# Fitting a nanobody to an antirepressor domain

How does a binder cover a surface where oily side chains, exposed backbone and charged groups lie side by side? Burying hydrocarbon is generally favorable, but a polar group stripped of water needs a new partner. That is the problem posed by this site, which spans helices, strands and loops of an antirepressor protein Ant N-terminal domain-containing protein from an unclassified Vibrio.

Target sequence: MPYQISVPFHGSTLILIDHNNEPFIPLKPIVEGMGINCSFQLTKLNQNPSRWAIAVLAVPAIDKHRPVPCIPLRRLFAWLLTLRTCWLSPTAQNNISLYRNKCDSELWKYWSLTHQLSPAKHFINKMN

Starting nanobody: EVQLVESGGGLVQAGGSLRLSCVASGIIVRLVELAWYRQPPGNERDWVATILGLSTNDADSVKGRFTVSRDNAKNTLYLQMNSLEPEDTATYYCWDDKNEIWGQGTLVTVSS

Here is the predicted structure of the unmutated complex.
């Protein structure tokens, strides 16, 4: 069952997608929220595709006609650390720092809550 | 200059197979998001399949029958089409998402 969770994050809306029981996040809302170029980031990530595990997934909230590139949550923080910020204004540097410090934990919070309510986890919780 | 050139279309009987090719220049197919679309006669272009890195995704209408792949050494995108049905009749296009460039298309006609 592909489902998506909307995650509000500092004026932006991020999206979680369940792909093979693992959280994936469409790249476009993240890069736009930070004010960086999505196409450049995709080219950079695809220099080493096994490292980043980008998947093209159906996310109707972003594009109802075709799949979009998504990054697994387990890779998100490492990718955010690769961003070069020395050329950017202090405001842009602070915005990227916000994503680096809080984005993955906030996404994990929403993912964990939803999976605690999944039919299998809900059944287990009620038995205890 | 980015160019995409499709080939491999033709007339095939229902149940048959074809492999389409899209030879790219001006891009490195390994590094970009590439897709196949098709335009049935009198209709809009519909998404068929996408490849990016190690990931592929197929439209439900072709899932299990079509396979997108690429050959990085030949800088070529492929669409292997099996178990073709008359509803698969369309002009097939390759698409480069980064540069927003279409190929010229290759016609596939599937007869009963």
């Amino acid at each position: 069952m592909p489902y998506q969770i909307s995650v509000p994050f500092h004026g932006s809306t991020l999206i979680l997608i369940d792909h093979n029981n693992e959280p994936f996040i469409p790249l476009k809302p993240i890069v736009e929220g930070m004010g960086i170029n999505c196409s450049f980031q995709l080219t950079k990530l695809n220099q080493n595709p096994s490292r980043w595990a980008i998947a093209v997934l159906a996310v109707p909230a972003i594009d109802k006609h075709r799949p979009v590139p998504c990054i697994p949550l387990r890779r998100l923080f490492a990718w955010l650390l690769t961003l070069r910020t020395c050329w950017l204004s202090p405001t842009a540097q602070n915005n990227i720092s916000l994503y680096r410090n809080k984005c993955d934990s906030e996404l994990w919070k929403y993912w964990s809550l939803t999976h605690q309510l999944s039919p299998a986890k809900h059944f287990i919780n009620k038995m205890n | 200059e980015v160019q995409l050139v499709e080939s491999g279309g033709g007339l095939v009987q229902a149940g048959g197979s074809l492999r389409l090719s899209c030879v790219a220049s001006g891009i490195i197919v390994r590094l970009v998001e590439l897709a196949w679309y098709r335009q049935p006669p009198g209709n809009e272009r519909d998404w068929v399949a996408t490849i990016l890195g190690l990931s592929t995704n197929d439209a439900d209408s072709v899932k299990g029958r079509f396979t997108v792949s690429r050959d990085n050494a030949k800088n070529t995108l492929y669409l292997q089409m099996n178990s073709l049905e008359p509803e698969d009749t369309a002009t097939y296009y390759c698409w480069d998402d980064k540069n927003e460039i279409w190929g010229q298309g290759t016609l596939v006609t599937v007869s009963s």

Residues are numbered sequentially along each chain, with no antibody numbering scheme. All structures and outcomes here are computed, and none has been checked by experiment. Each mutant is built from and compared with the incumbent, the best design so far.

## 1. What does K98->S do in CDR3?

The mutant is a better predicted binder and becomes the incumbent. The lysine only grazed target S39 and T43, and serine just brushes S39. With no new contact to explain the gain, one inference is that a long, charged side chain was a burden here.

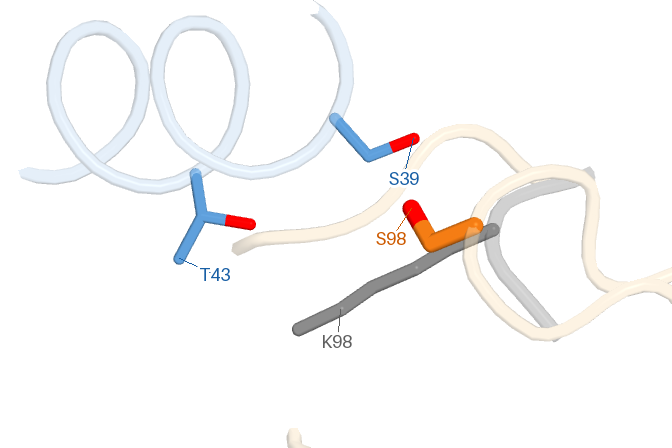
K98->S beside target S39 and T43, with the old side chain gray, the new one orange and target residues blue. The close-ups each come from a single predicted structure, whose polar contacts are dashed; only those that persist from model to model count as bonds in the text.

## 2. How does N57->L fare in CDR2?

It gives a much poorer predicted binder and is dropped. The asparagine hydrogen-bonded to the backbone of target V56 and lay against P67. Leucine's side chain cannot make that bond, which may matter in this setting, but the mutant has no reliable pose to inspect.

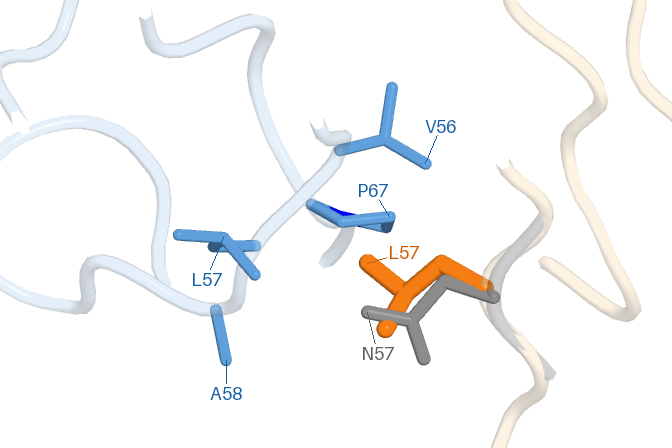
N57->L laid onto the earlier design's pose, with target V56, L57, A58 and P67.

## 3. What follows from L52->V in CDR2?

This is a better predicted binder, so valine stays. Leucine rested on target N46, V56 and P69, whereas valine meets L42 and V56. The backbone of binder L31 also gains a hydrogen bond to target N46, suggesting that the shorter side chain lets the surfaces settle together differently.

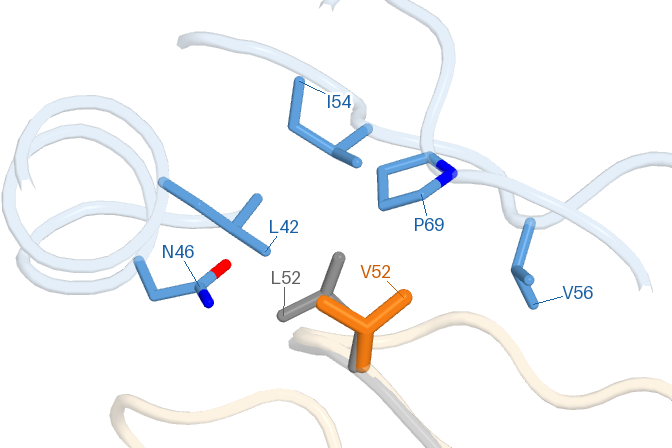
L52->V among target L42, N46, I54, V56 and P69.

## 4. What happens with E33->M/N57->L, spanning CDR1 and CDR2?

The double mutant is a better predicted binder, and both substitutions carry forward. Where glutamate touched only target P69, methionine reaches L42, V68 and P69. Binder L57 gives up the backbone hydrogen bond and lies against target V56, L57 and P67. Binder T50 gains target P67, while W47 loses R66.

A more continuous nonpolar patch plausibly results, though this comparison cannot divide the credit. N57->L alone fared badly before positions 33 and 52 changed, so its value seems to depend on its neighbors.

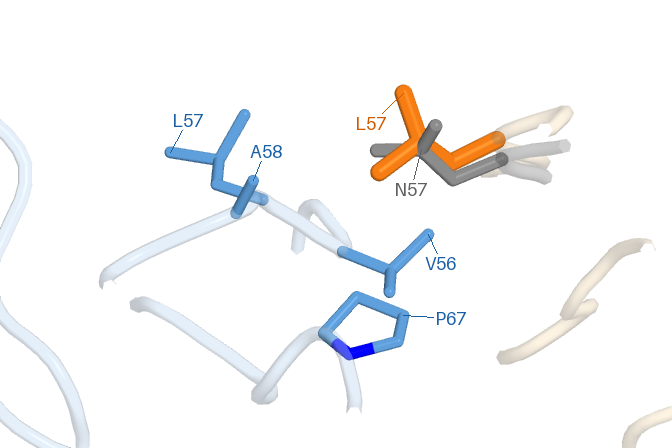
The N57->L substitution with target V56, L57, A58 and P67.

## 5. What about L57->R in CDR2?

The result is a much poorer predicted binder, and leucine remains. Arginine touches the same target residues, V56, L57 and P67. Binder W47 regains target R66, but M33 loses V68. A charge probably sits badly among these nonpolar groups, even when the contacts look alike.

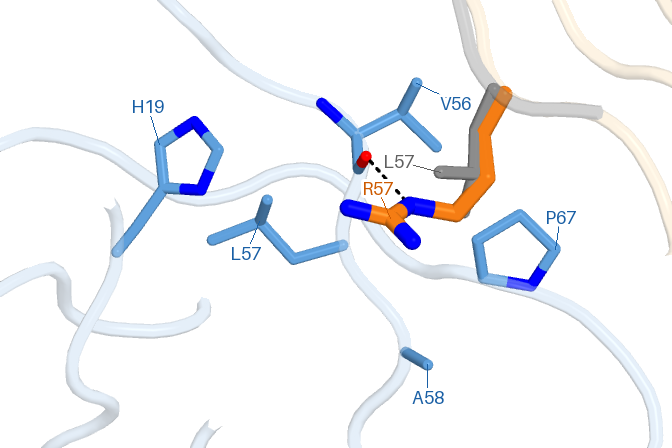
L57->R with target H19, V56, L57, A58 and P67.

## 6. How does L57->F compare at that CDR2 position?

It is a much poorer predicted binder than the incumbent and is discarded. No dependable pose emerges. Phenylalanine is hydrophobic too, so its broad, rigid ring may simply not fit where leucine meets target V56, L57 and P67.

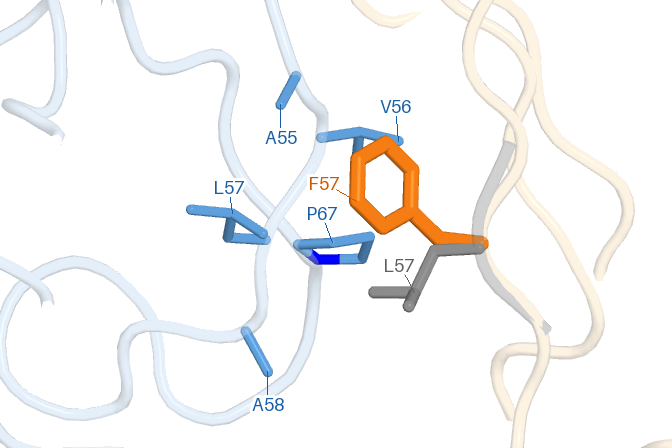
L57->F laid onto the earlier design's pose, with target A55, V56, L57, A58 and P67.

## 7. What is the effect of S98->G in CDR3?

The mutant is an equally good predicted binder, or nearly so, and serine is retained. Serine skimmed target S39 and L42, and glycine skims only S39. The earlier gain therefore seems to owe more to losing lysine than to adding a hydroxyl.

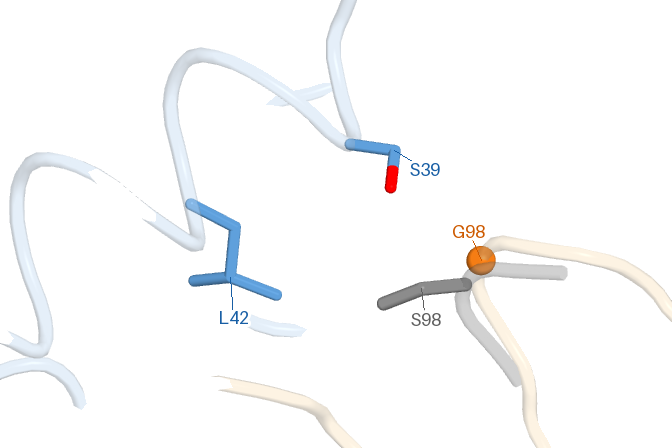
S98->G near target S39 and L42.

## 8. Where does L31->E in CDR1 lead?

It leads to a poorer predicted binder, which is set aside. Leucine lay along target T43, N46 and Q47. Glutamate keeps T43, Q47 and the backbone hydrogen bond to N46 but no longer packs against N46, while binder V52 picks up target I54. This neutral, polar stretch of helix apparently prefers a hydrocarbon cover to a carboxylate.

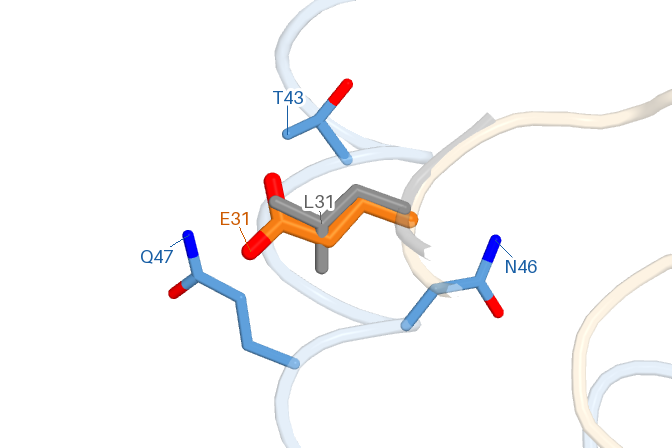
L31->E against target T43, N46 and Q47.

## 9. What comes of M33->I in CDR1?

This mutant is a much poorer predicted binder, so methionine stays. Methionine reached target L42, V68 and P69, but the isoleucine mutant cannot be placed with confidence. Isoleucine branches next to the backbone and may lack the necessary reach or flexibility.

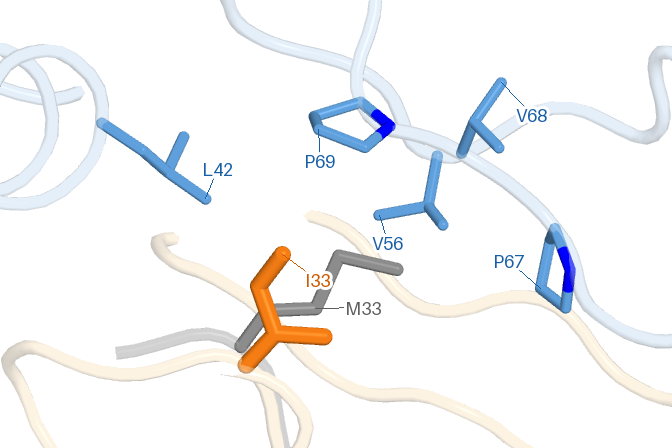
M33->I with target L42, V56, P67, V68 and P69.

## 10. How does R30->N play out in CDR1?

It yields a comparable predicted binder, and the incumbent stands. Arginine had only glancing contact with target N46 and Q47, and asparagine has the same with N46 alone. Binder V52 adds target I54 to no evident benefit. Position 30 appears peripheral.

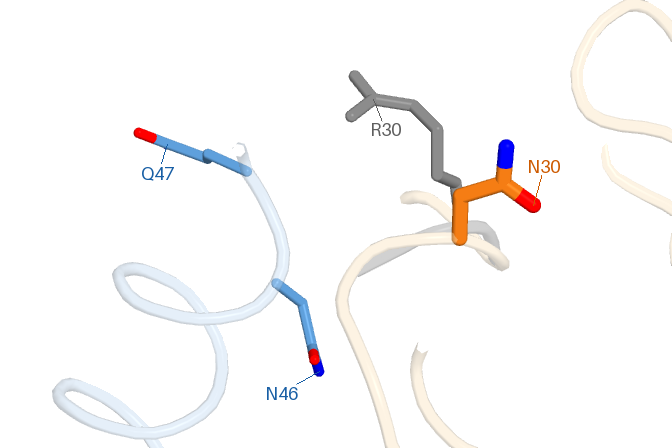
R30->N near target N46 and Q47.

## 11. What does L57->T bring to CDR2?

The mutant is a much poorer predicted binder and goes no further. Threonine still touches target V56 and P67 but misses target L57, and binder M33 loses V68. A short, partly polar side chain probably leaves this patch underfilled.

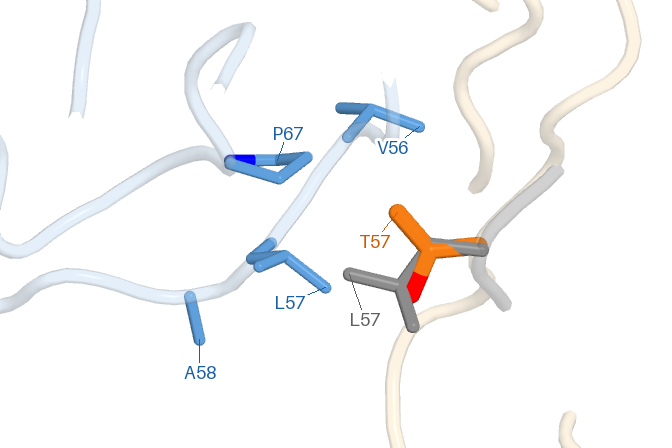
L57->T with target V56, L57, A58 and P67.

## 12. How does the CDR2 pair S55->D/T56->R fare?

Together they make a much poorer predicted binder, and neither is kept. Aspartate preserves serine's contact with target A55 and the hydrogen bond to the V56 backbone, and adds packing on V56. Arginine, like threonine, hardly meets target V56. These contacts do not explain the drop. Charge beside a nonpolar strand could be costly, but neither substitution can be singled out.

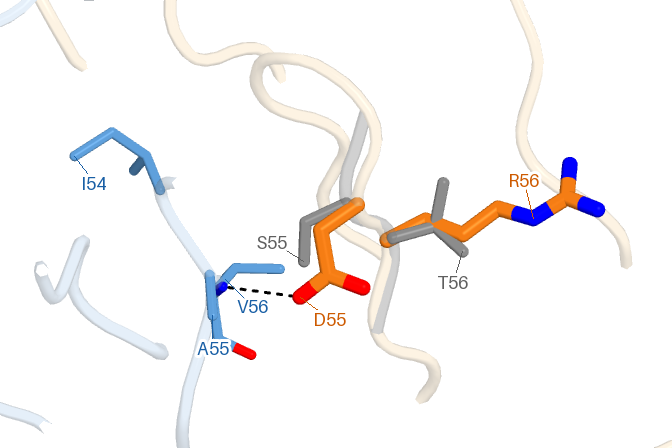
S55->D/T56->R beside target I54, A55 and V56.

## 13. And T50->N/G53->Y, also in CDR2?

This pair gives a much poorer predicted binder with no trustworthy pose, and it is dropped. Threonine had rested on target V56 and P67, and glycine lay at the fringe of N46 and P49. An amide on nonpolar surface, a bulky ring in place of glycine, or both could be responsible.

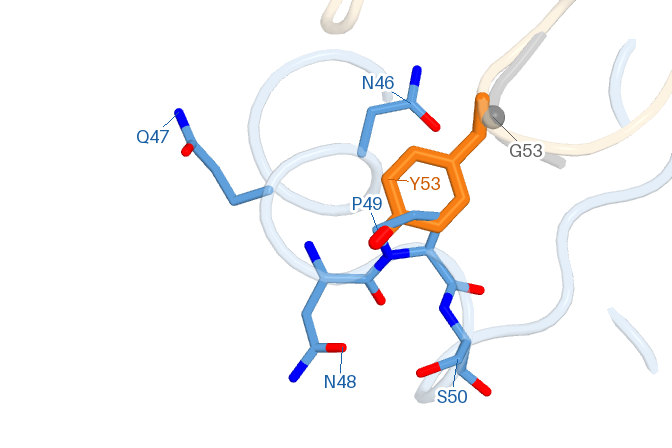
G53->Y laid onto the earlier design's pose, with target N46, Q47, N48, P49 and S50.

## 14. What does T50->A do in CDR2?

The mutant is a better predicted binder and takes over as incumbent. Alanine keeps target P67 but lets go of V56. Binder M33 now reaches both, binder L57 leaves P67, and framework Y37 gains a hydrogen bond to the backbone of target H65. Trimming this side chain seems to make room for its neighbors.

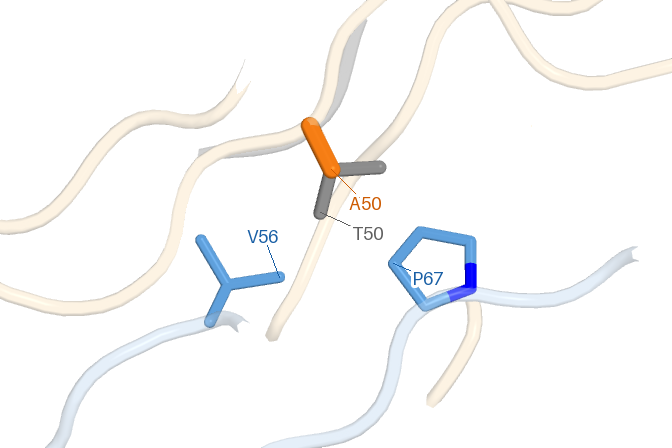
T50->A beside target V56 and P67.

## 15. What happens with L57->N in CDR2?

Restoring the original residue makes a much poorer predicted binder, so leucine holds. Asparagine recovers the hydrogen bond to the target V56 backbone but forfeits leucine's contacts with target L57 and A58. Binder D46 loses its hydrogen bond to target H65, A50 loses P67 and V52 loses A55, although W47 regains R66. In these remodeled surroundings, nonpolar packing appears to outweigh the recovered bond.

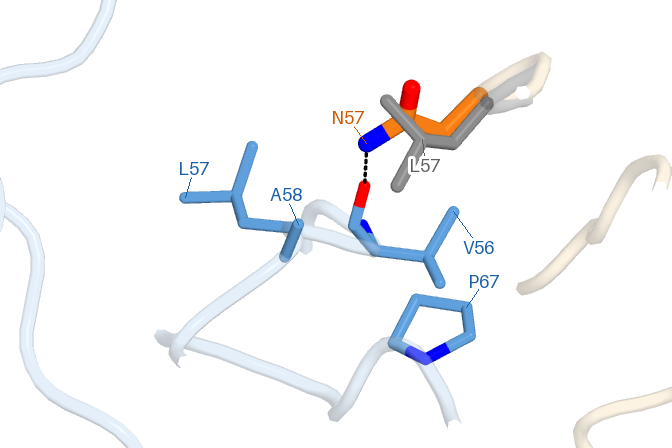
L57->N with target V56, L57, A58 and P67.

## 16. How does M33->L compare in CDR1?

It is about as good a predicted binder, and methionine is kept. Leucine holds target V56, V68 and P69 but not P67. Meanwhile, binder A50 gains target V56, binder L57 gains P67 and E100 gains packing on R66. Since leucine is tolerated where isoleucine earlier was not, the position of the branch probably matters.

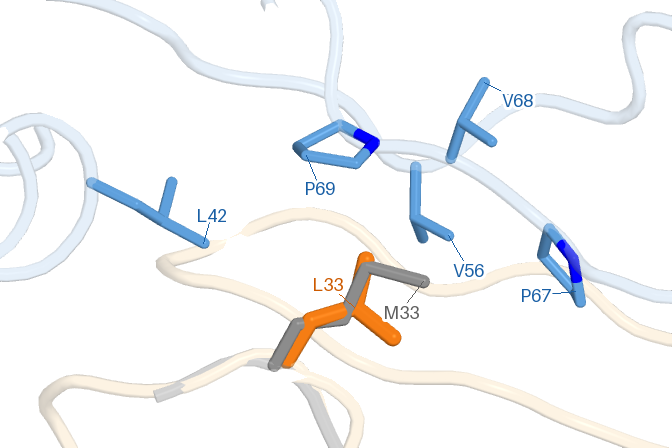
M33->L with target L42, V56, P67, V68 and P69.

## What does this target want from a binder?

The best design is mutant 14, carrying E33->M/T50->A/L52->V/N57->L/K98->S. It is a much better predicted binder than the starting nanobody, and its interface is modeled with confidence.

Final nanobody: EVQLVESGGGLVQAGGSLRLSCVASGIIVRLVMLAWYRQPPGNERDWVAAIVGLSTLDADSVKGRFTVSRDNAKNTLYLQMNSLEPEDTATYYCWDDSNEIWGQGTLVTVSS

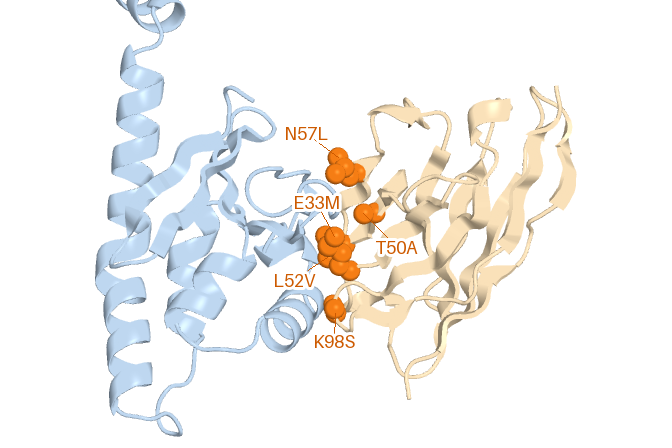
The final complex, with the target pale blue, the binder pale orange and side chains that differ from the start as orange spheres.

The predictions favor a closely fitted nonpolar center over target L42, the strand around V56, and P67 to P69. On the binder, that means methionine or leucine at 33, a small alanine at 50, valine at 52 and, in this company, leucine at 57. Leucine at 31 covers target T43, N46 and Q47. Position 98 does better small, and 30 accepts arginine or asparagine.

Polar contacts complete the modeled interface. Binder S55 hydrogen-bonds to the target V56 backbone, and the L31 backbone to N46. Binder Y37 and D46 engage target H65, while D97 and E100 form salt bridges with R66. None of these was substituted alone to test its bond.

The predictions disfavor glutamate at 31, isoleucine at 33 and, once the nonpolar center is in place, a charged, aromatic or short polar residue at 57. They also disfavor S55->D/T56->R and T50->N/G53->Y as pairs. Above all, they favor side chains whose shape suits both the target and their own neighbors, since hydrophobicity alone is not enough.